# A two-helix minibinder against Polyphaga lysozyme

The starting design is a 63-residue minibinder that lays two helices across a patch of helices and loops on its target, lysozyme from Polyphaga.

Target sequence: MEKTRLFIIVTILITQGRVVFNQDENSILKLPNLDRQCMRCLCHVATECDLTKGCDKGYCGPYKISKLYWKDAKEVTLPDDDKERAGAYEDCSISYQCAQKIVLNYIAKYGRDCNGDGVTDCDDYMMINFNGGYQCHPPLNRSDAGRSWLARYKACNPKLR

Starting design: QEEEIRELARRVLKLYQAILEFIRENAGNPGENAEEVREEFVMMLEGFRKLVRELVRLIEEAQ

Predicted complex (target, then binder):
Amino acid sequence: MEKTRLFIIVTILITQGRVVFNQDENSILKLPNLDRQCMRCLCHVATECDLTKGCDKGYCGPYKISKLYWKDAKEVTLPDDDKERAGAYEDCSISYQCAQKIVLNYIAKYGRDCNGDGVTDCDDYMMINFNGGYQCHPPLNRSDAGRSWLARYKACNPKLR
Amino acid sequence: QEEEIRELARRVLKLYQAILEFIRENAGNPGENAEEVREEFVMMLEGFRKLVRELVRLIEEAQ
């Protein structure tokens, strides 16, 4: 009986999911060379865009967002949420679009030419997410973790033309 | 147990809501990005399918 009620509740939530859509005229992807393909590659680099990710070892969601990253990115929340609520960081970070807003804010704050090639683009945003925004310049090929990030980034190929 | 089931159900709901928001943001507007939009949509649906299967598995184990 209790298990049956739980099944019914879950089914109703899934099938009755009514979303009140607000028009978002200012979906702001206006940073230099930060486009849809770049954003997809940034989550690919982090978790292979694994949307089943919850929180693990201080990182949450498909972009592998830490609480410090979130705070630096202006503490974005889901609609009608409160940044002071317990769980606000986690809930936004596990939601694909909310997590993308966190990443956009972080990159807007720290975006610059990290690799010294005279252009600010997805190469630099990938470096910022690995190294942090304060000192984004270190090459990623100096550690096993950095080499793995580079390999996933190259496999995604955000500058395909 | 029941706590794992509730947490996974919350995550299923969050991903469902994310899929609906994706549809809203991309309705009538794929243009040059139609293939990329379709690929992202398929990715979200696959994630949803995996979460629902895990939730069903946990519910069946609890019986």

All structures and effects on binding here are computational predictions, not measurements.

On binder helix 1, Arg10 forms a salt bridge with target Asp91, Arg11 hydrogen-bonds to the backbone of target Thr52, and Leu15 rests on target Leu51. Further along, Ala18 and Glu21 meet target Gln97, and Asn26 hydrogen-bonds to target Arg36. On binder helix 2, Glu40, Met43 and Met44 gather around target Tyr96.

Each variant is built on the current lead, initially the starting design, and its replacements carry forward only if it improves on that lead.

## Around target Tyr96 and Gln97

Variant 1 is p.Ala18Ser + p.Met44Gln. The backbone of binder Ala18 hydrogen-bonds to target Gln97, and Met44 lies against target Leu51 and Tyr96. Judged against the current lead, the variant's predicted hold is looser. No reliable pose emerges, so neither replacement can be singled out.

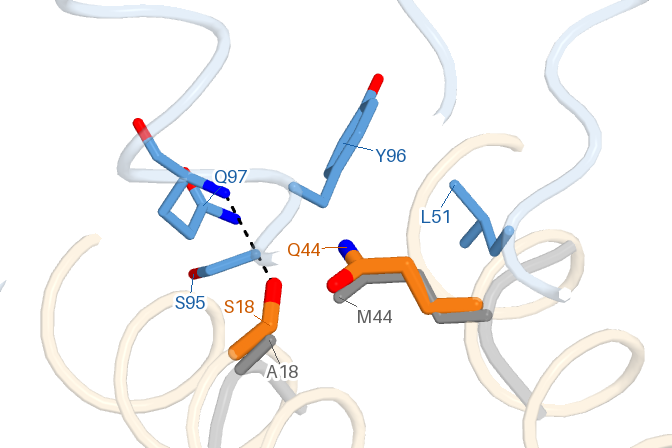
Binder p.Ala18Ser + p.Met44Gln beside target Leu51, Tyr96 and Gln97, with old side chains gray, new ones orange and target residues blue. Dashes in these pictures mark polar contacts in a single prediction; some don't hold up in repeat predictions, and the text doesn't count them.

Variant 2 is p.Glu40Tyr + p.Ile59Asp. Binder Glu40 forms a salt bridge with target Arg36 and both packs against and hydrogen-bonds to target Tyr96; Ile59 has no steady contact. The result is predicted to be a far looser binder. Its placement is uncertain, but losing the charge pair is a plausible cost.

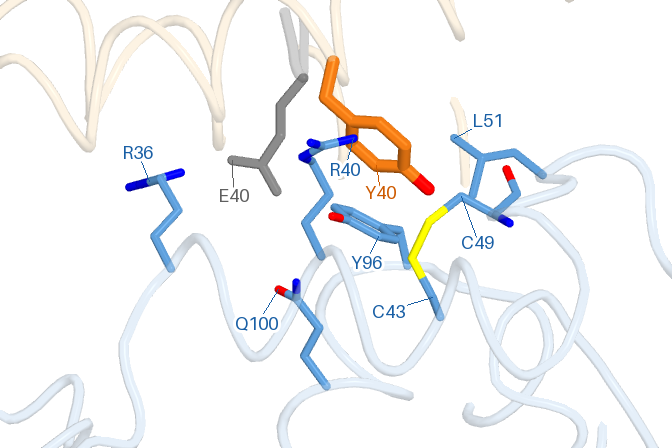
Binder p.Glu40Tyr, overlaid on the earlier pose, near target Arg36, Arg40 and Tyr96.

Variant 3, p.Ala18Pro + p.Arg24Gln, changes the alanine bonded to target Gln97 and an arginine with no steady partner. Predicted binding goes down sharply, with no dependable pose. Proline lacks a backbone amide hydrogen and may distort helix 1.

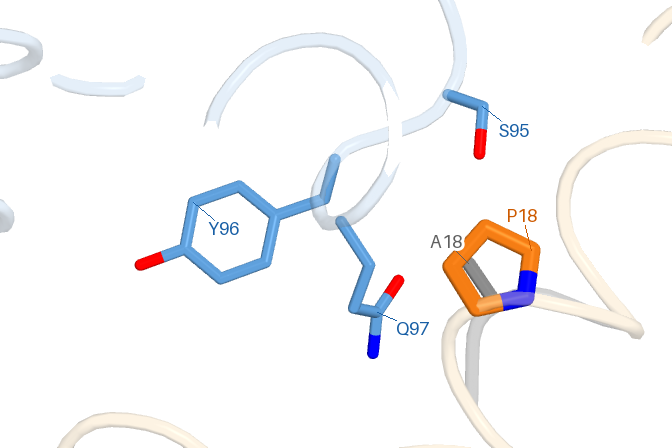
Binder p.Ala18Pro, overlaid on the earlier pose, beside target Ser95, Tyr96 and Gln97.

Variant 4 is p.Phe22Tyr + p.Glu40Leu. Binder Phe22 only grazes target Arg36 and Gln97, while Glu40 bonds to target Arg36 and Tyr96. Following these replacements, the modelled complex is far less stable. The pose is unresolved, but leucine, like tyrosine, cannot supply the salt bridge.

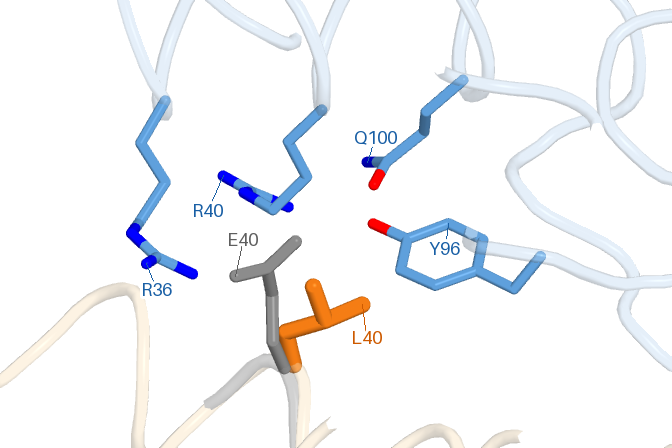
Binder p.Glu40Leu, overlaid on the earlier pose, near target Arg36 and Tyr96.

Variant 5 is p.Glu21Ser + p.Met43Phe. Binder Glu21 leans on target Gln97, and Met43 nestles among target Cys49, Leu51 and Tyr96. Against the current lead, the computed hold is looser. New contacts cannot be assigned, though a rigid ring may fit less well than flexible methionine.

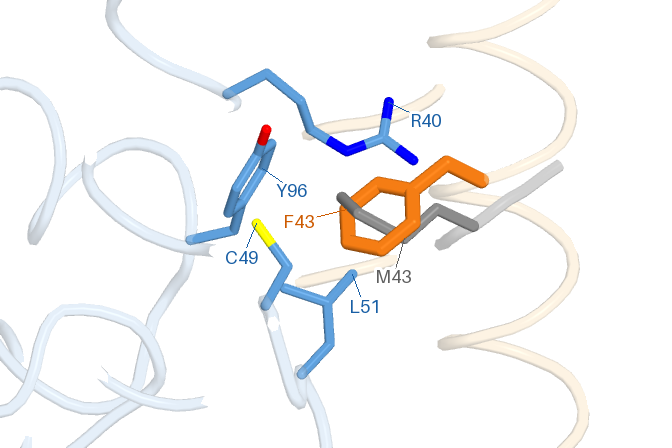
Binder p.Met43Phe among target Arg40, Cys49, Leu51 and Tyr96.

## Helix 1 and the surrounding positions

Variant 6, p.Tyr16Phe + p.Gln17Asn, alters binder residues with no steady target contact. The resulting binder is predicted to be looser, and its position is unclear. Contacts do not explain this, although asparagine is less suited to helices than glutamine.

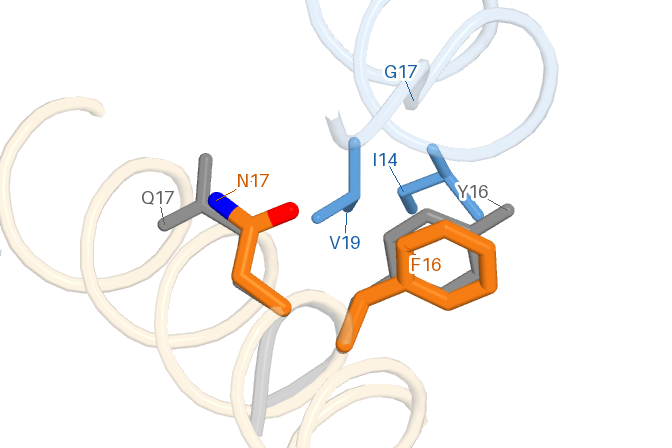
Binder p.Tyr16Phe + p.Gln17Asn, overlaid on the earlier pose, with target Ile14, Gly17 and Val19.

Variant 7 is p.Ala18Thr + p.Met43Phe. Binder Ala18 meets target Gln97, and Met43 touches target Cys49, Leu51 and Tyr96. Computed binding goes down, without a trustworthy pose. A second loss with Phe43 suggests a poor fit for the ring, though neither variant isolates it.

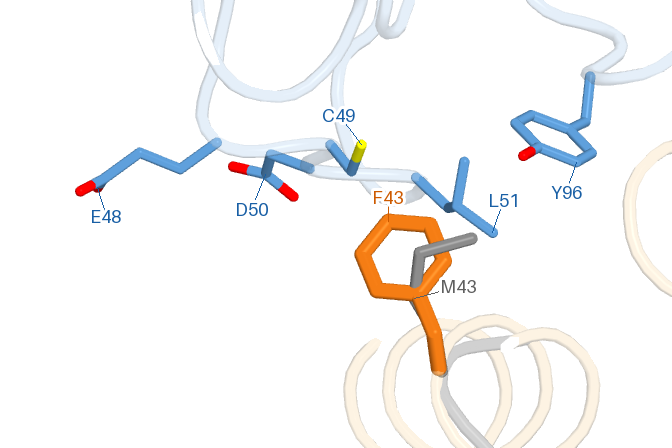
Binder p.Met43Phe, overlaid on the earlier pose, near target Cys49, Leu51 and Tyr96.

Variant 8 is p.Phe22Tyr + p.Arg24Tyr. Binder Phe22 brushes target Arg36 and Gln97, while Arg24 has no lasting contact. After the change, the complex is predicted to be less stable. The binder cannot be placed reliably, leaving the cause open.

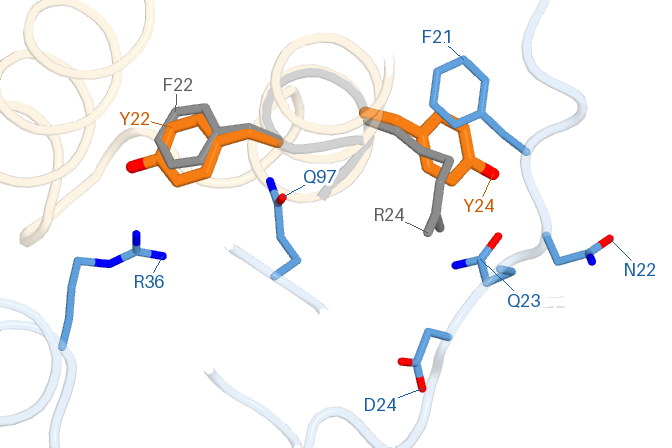
Binder p.Phe22Tyr + p.Arg24Tyr, overlaid on the earlier pose, with target Phe21, Arg36 and Gln97.

Variant 9 is p.Arg11Lys + p.Leu20Gln. Binder Arg11 hydrogen-bonds to the backbone of target Thr52; Leu20 has no regular partner. Relative to the current lead, the expected hold is looser. With no settled pose, it is unknown whether lysine keeps the bond or which replacement matters.

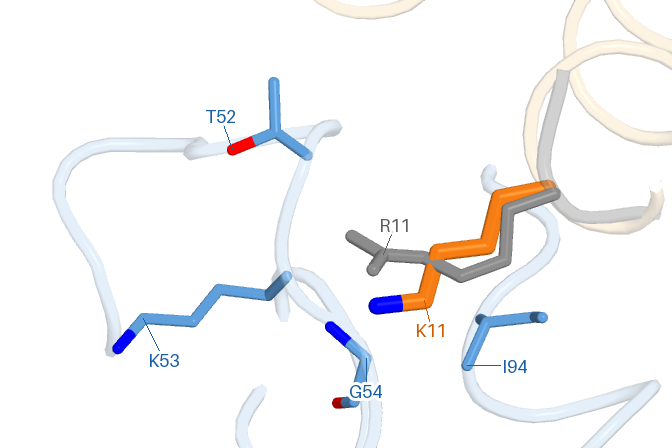
Binder p.Arg11Lys, overlaid on the earlier pose, beside target Thr52, Gly54 and Ile94.

Variant 10, p.Arg24Ala + p.Met44Gln, replaces an arginine without steady contacts and the methionine covering target Leu51 and Tyr96. It is modelled as a looser binder, with uncertain placement. Losing methionine's nonpolar packing may be costly in this sequence context.

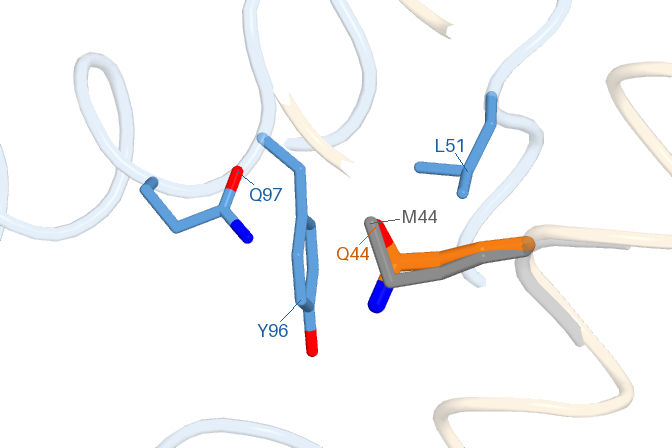
Binder p.Met44Gln, overlaid on the earlier pose, near target Leu51, Tyr96 and Gln97.

Variant 11 is p.Arg24Asn + p.Ile59Pro, and neither original residue steadily touches the target. Predicted binding goes down. No clear pose is available, but proline may fray the end of helix 2.

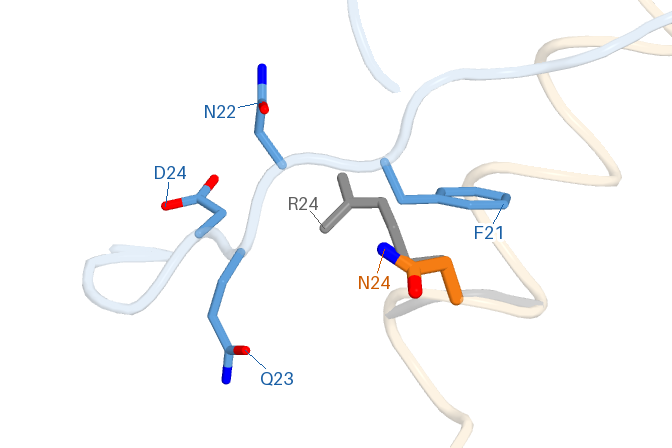
Binder p.Arg24Asn, overlaid on the earlier pose, near target Phe21 through Asp24.

Variant 12, p.Gln17Asn + p.Arg24Gln, also changes positions without persistent target contacts. With this pair, the computed complex is less stable and its geometry doubtful. Contacts offer no explanation; a less stable helix 1 is one possibility.

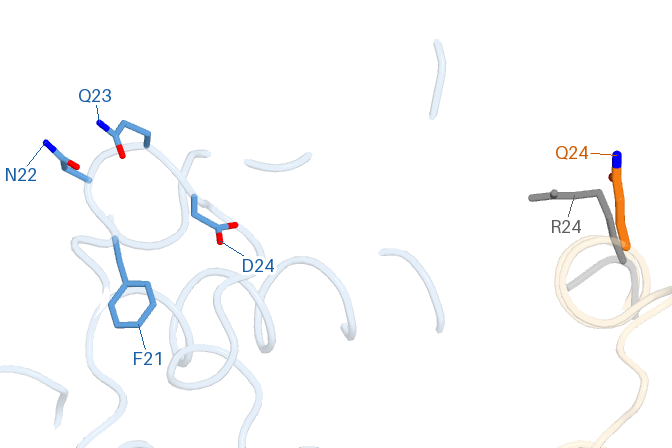
Binder p.Arg24Gln near target Phe21 through Asp24.

Variant 13 is p.Lys14Ile + p.Ala18Ser. Binder Lys14 only skims target Leu78, Asp91 and Ile94, and the Ala18 backbone bonds to target Gln97. Judged against the current lead, the predicted hold is far firmer, and this variant becomes the lead.

The pose shifts. Binder Ile14 packs against target Asp91, Ile94 and Ser95, while Ser18 hydrogen-bonds to target Ser95 and the backbone of target Gln97. Binder Glu21 gains a salt bridge with target Lys101 and Arg11 reaches target Gly54, although Arg10 now sits near the like charge of target Arg85. A branched nonpolar side chain probably suits the surface around target Ile94 better than lysine. Ser18 also appears in the weaker variant 1, which points toward Ile14 or the combination without separating them.

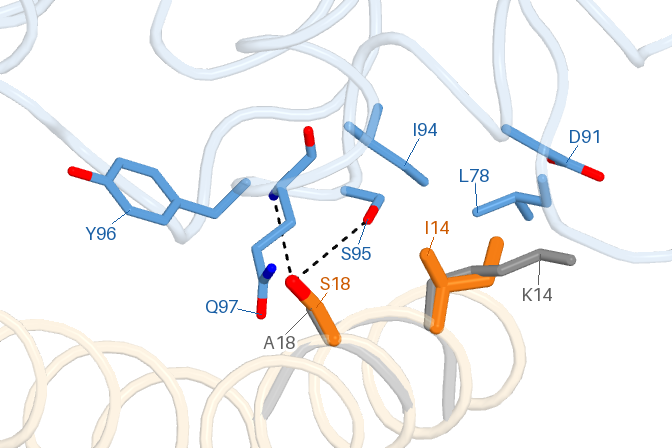
Binder p.Lys14Ile + p.Ala18Ser, with the old binder overlaid on the new pose, near target Asp91, Ile94, Ser95 and Gln97.

Variant 14 is p.Ser18Tyr + p.Arg24Val. Binder Ser18 bonds to target Ser95 and Gln97; Arg24 still lacks a steady partner. The result is predicted to bind far more loosely than the current lead.

In a shifted pose, binder Tyr18 lies against target Tyr96 and Gln97 and hydrogen-bonds to target Gln100. Binder Val24 touches target Arg18 and Phe21, and Arg11 adds bonds to the backbone of target Leu51 and Lys53. However, binder Ile14 loses target Asp91 and Ile94. The bulky ring may lever helix 1 away from packing that matters more than the added contacts.

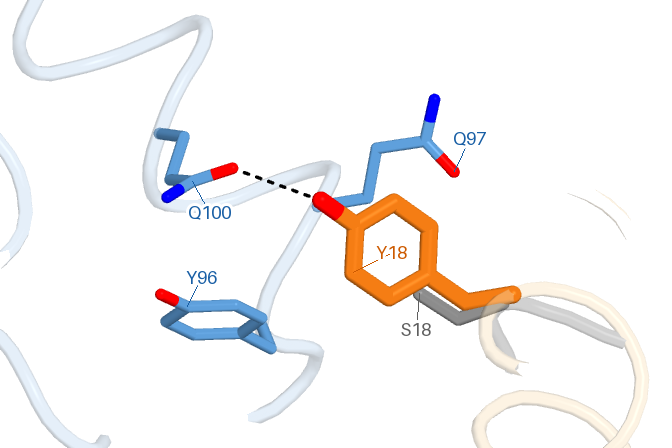
Binder p.Ser18Tyr, with the old binder overlaid on the new pose, beside target Tyr96, Gln97 and Gln100.

## From the target's Leu51 loop to its Arg36 helix

Variant 15 is p.Leu15Ser + p.Met44Gln. Both original residues rest on target Leu51, and Met44 also touches target Tyr96. Predicted binding goes up, and this variant becomes the lead, retaining Ile14 and Ser18.

The pose moves again. Binder Ser15 has no steady contact, while Gln44 keeps methionine's packing partners and adds a hydrogen bond to target Gln97. Binder Ser18 trades its bond to target Ser95 for packing against target Gln97, and Met43 regains target Leu51. The amide's new bond may help, but Gln44 also appears in the weaker variants 1 and 10, so any benefit probably depends on binder Ile14, Ser15 or the altered pose.

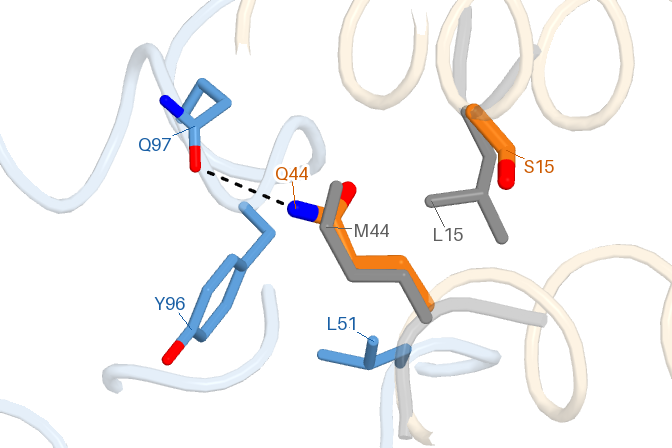
Binder p.Leu15Ser + p.Met44Gln beside target Leu51, Tyr96 and Gln97.

Variant 16 is p.Phe22Trp + p.Leu51Ile. Binder Phe22 now packs against target Gln97, and binder Leu51 against target Thr52. Following these replacements, the modelled complex is far less stable.

Both new residues keep those partners, but the pose shifts. Binder Ser18 and Glu21 lose their packing against target Gln97, and binder Gln44 loses its bond to it, while Ser18 gains bonds to target Ser95 and the backbone of target Tyr96. The larger tryptophan may disturb this cluster, though an effect of Ile51 cannot be excluded.

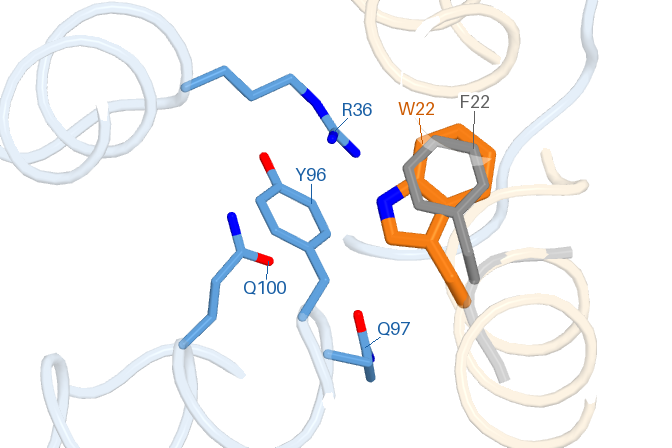
Binder p.Phe22Trp, with the old binder overlaid on the new pose, near target Arg36, Tyr96 and Gln97.

Variant 17 is p.Arg11Lys + p.Arg38Lys. Binder Arg11 bonds to the backbone of target Thr52 and touches target Gly54 and Ile94; Arg38 has no steady contact. Against the current lead, the predicted hold is about the same, so the lead stays.

Binder Lys11 keeps the bond but not the packing, and Ile14 loses touch with target Leu78. Either basic side chain seems able to serve here, suggesting that variant 9 suffers from Gln20 or its different background.

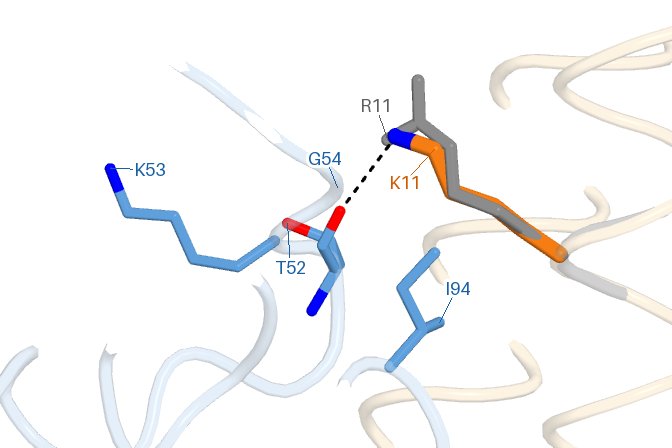
Binder p.Arg11Lys, with the old binder overlaid on the new pose, beside target Thr52, Gly54 and Ile94.

Variant 18 is p.Glu36Arg + p.Glu40Ile. Binder Glu36 lightly touches target Arg36 and Gln37, while Glu40 forms its salt bridge with target Arg36 and hydrogen bond to target Tyr96. The resulting binder is predicted to be looser than the current lead.

In a shifted pose, the new arginine packs against target Arg36 and Gln37 and hydrogen-bonds to target Gln37 and the backbone of target Leu160. Binder Ile40 still touches target Arg36 and Tyr96 but makes neither polar bond. Removing acids and adding a positive charge beside a target arginine probably outweighs the new contacts.

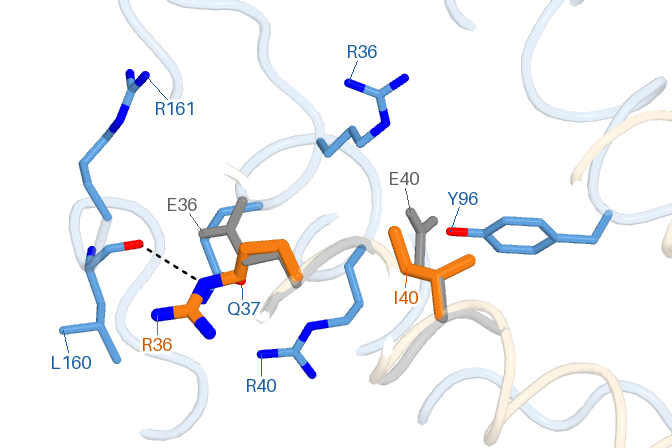
Binder p.Glu36Arg + p.Glu40Ile, with the old binder overlaid on the new pose, near target Arg36, Gln37, Tyr96 and Leu160.

## The whole interface

The best design overall is variant 15, carrying p.Lys14Ile + p.Leu15Ser + p.Ala18Ser + p.Met44Gln. It is predicted to bind far better than the starting design, and its interface is modelled with confidence.

Final design: QEEEIRELARRVLISYQSILEFIRENAGNPGENAEEVREEFVMQLEGFRKLVRELVRLIEEAQ

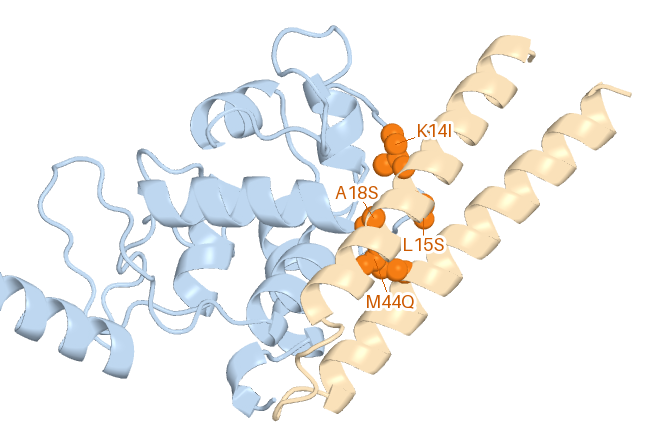
The final complex, with the target pale blue, the binder pale orange and side chains that differ from the start as orange spheres.

On binder helix 1, the predictions favor nonpolar Ile14 against target Leu78, Asp91, Ile94 and Ser95, paired with small, polar Ser18 at target Gln97. They retain acidic Glu21 opposite target Lys101, and a basic side chain at position 11 that bonds to the backbone of target Thr52.

On binder helix 2, they favor Glu40 between target Arg36 and Tyr96, and flexible Met43 among target Cys49, Leu51 and Tyr96. Binder Gln44, which both packs and bonds to target Gln97, is favored in the company of Ile14, Ser15 and Ser18.

The predictions disfavor variants that remove the acid at binder position 40, put proline or larger side chains at 18, enlarge the ring at 22 or introduce one at 43. Proline or asparagine in the helices also accompanies weaker predicted binding even away from the contacts. Because every replacement is tested in a pair, these preferences are best read as favored combinations.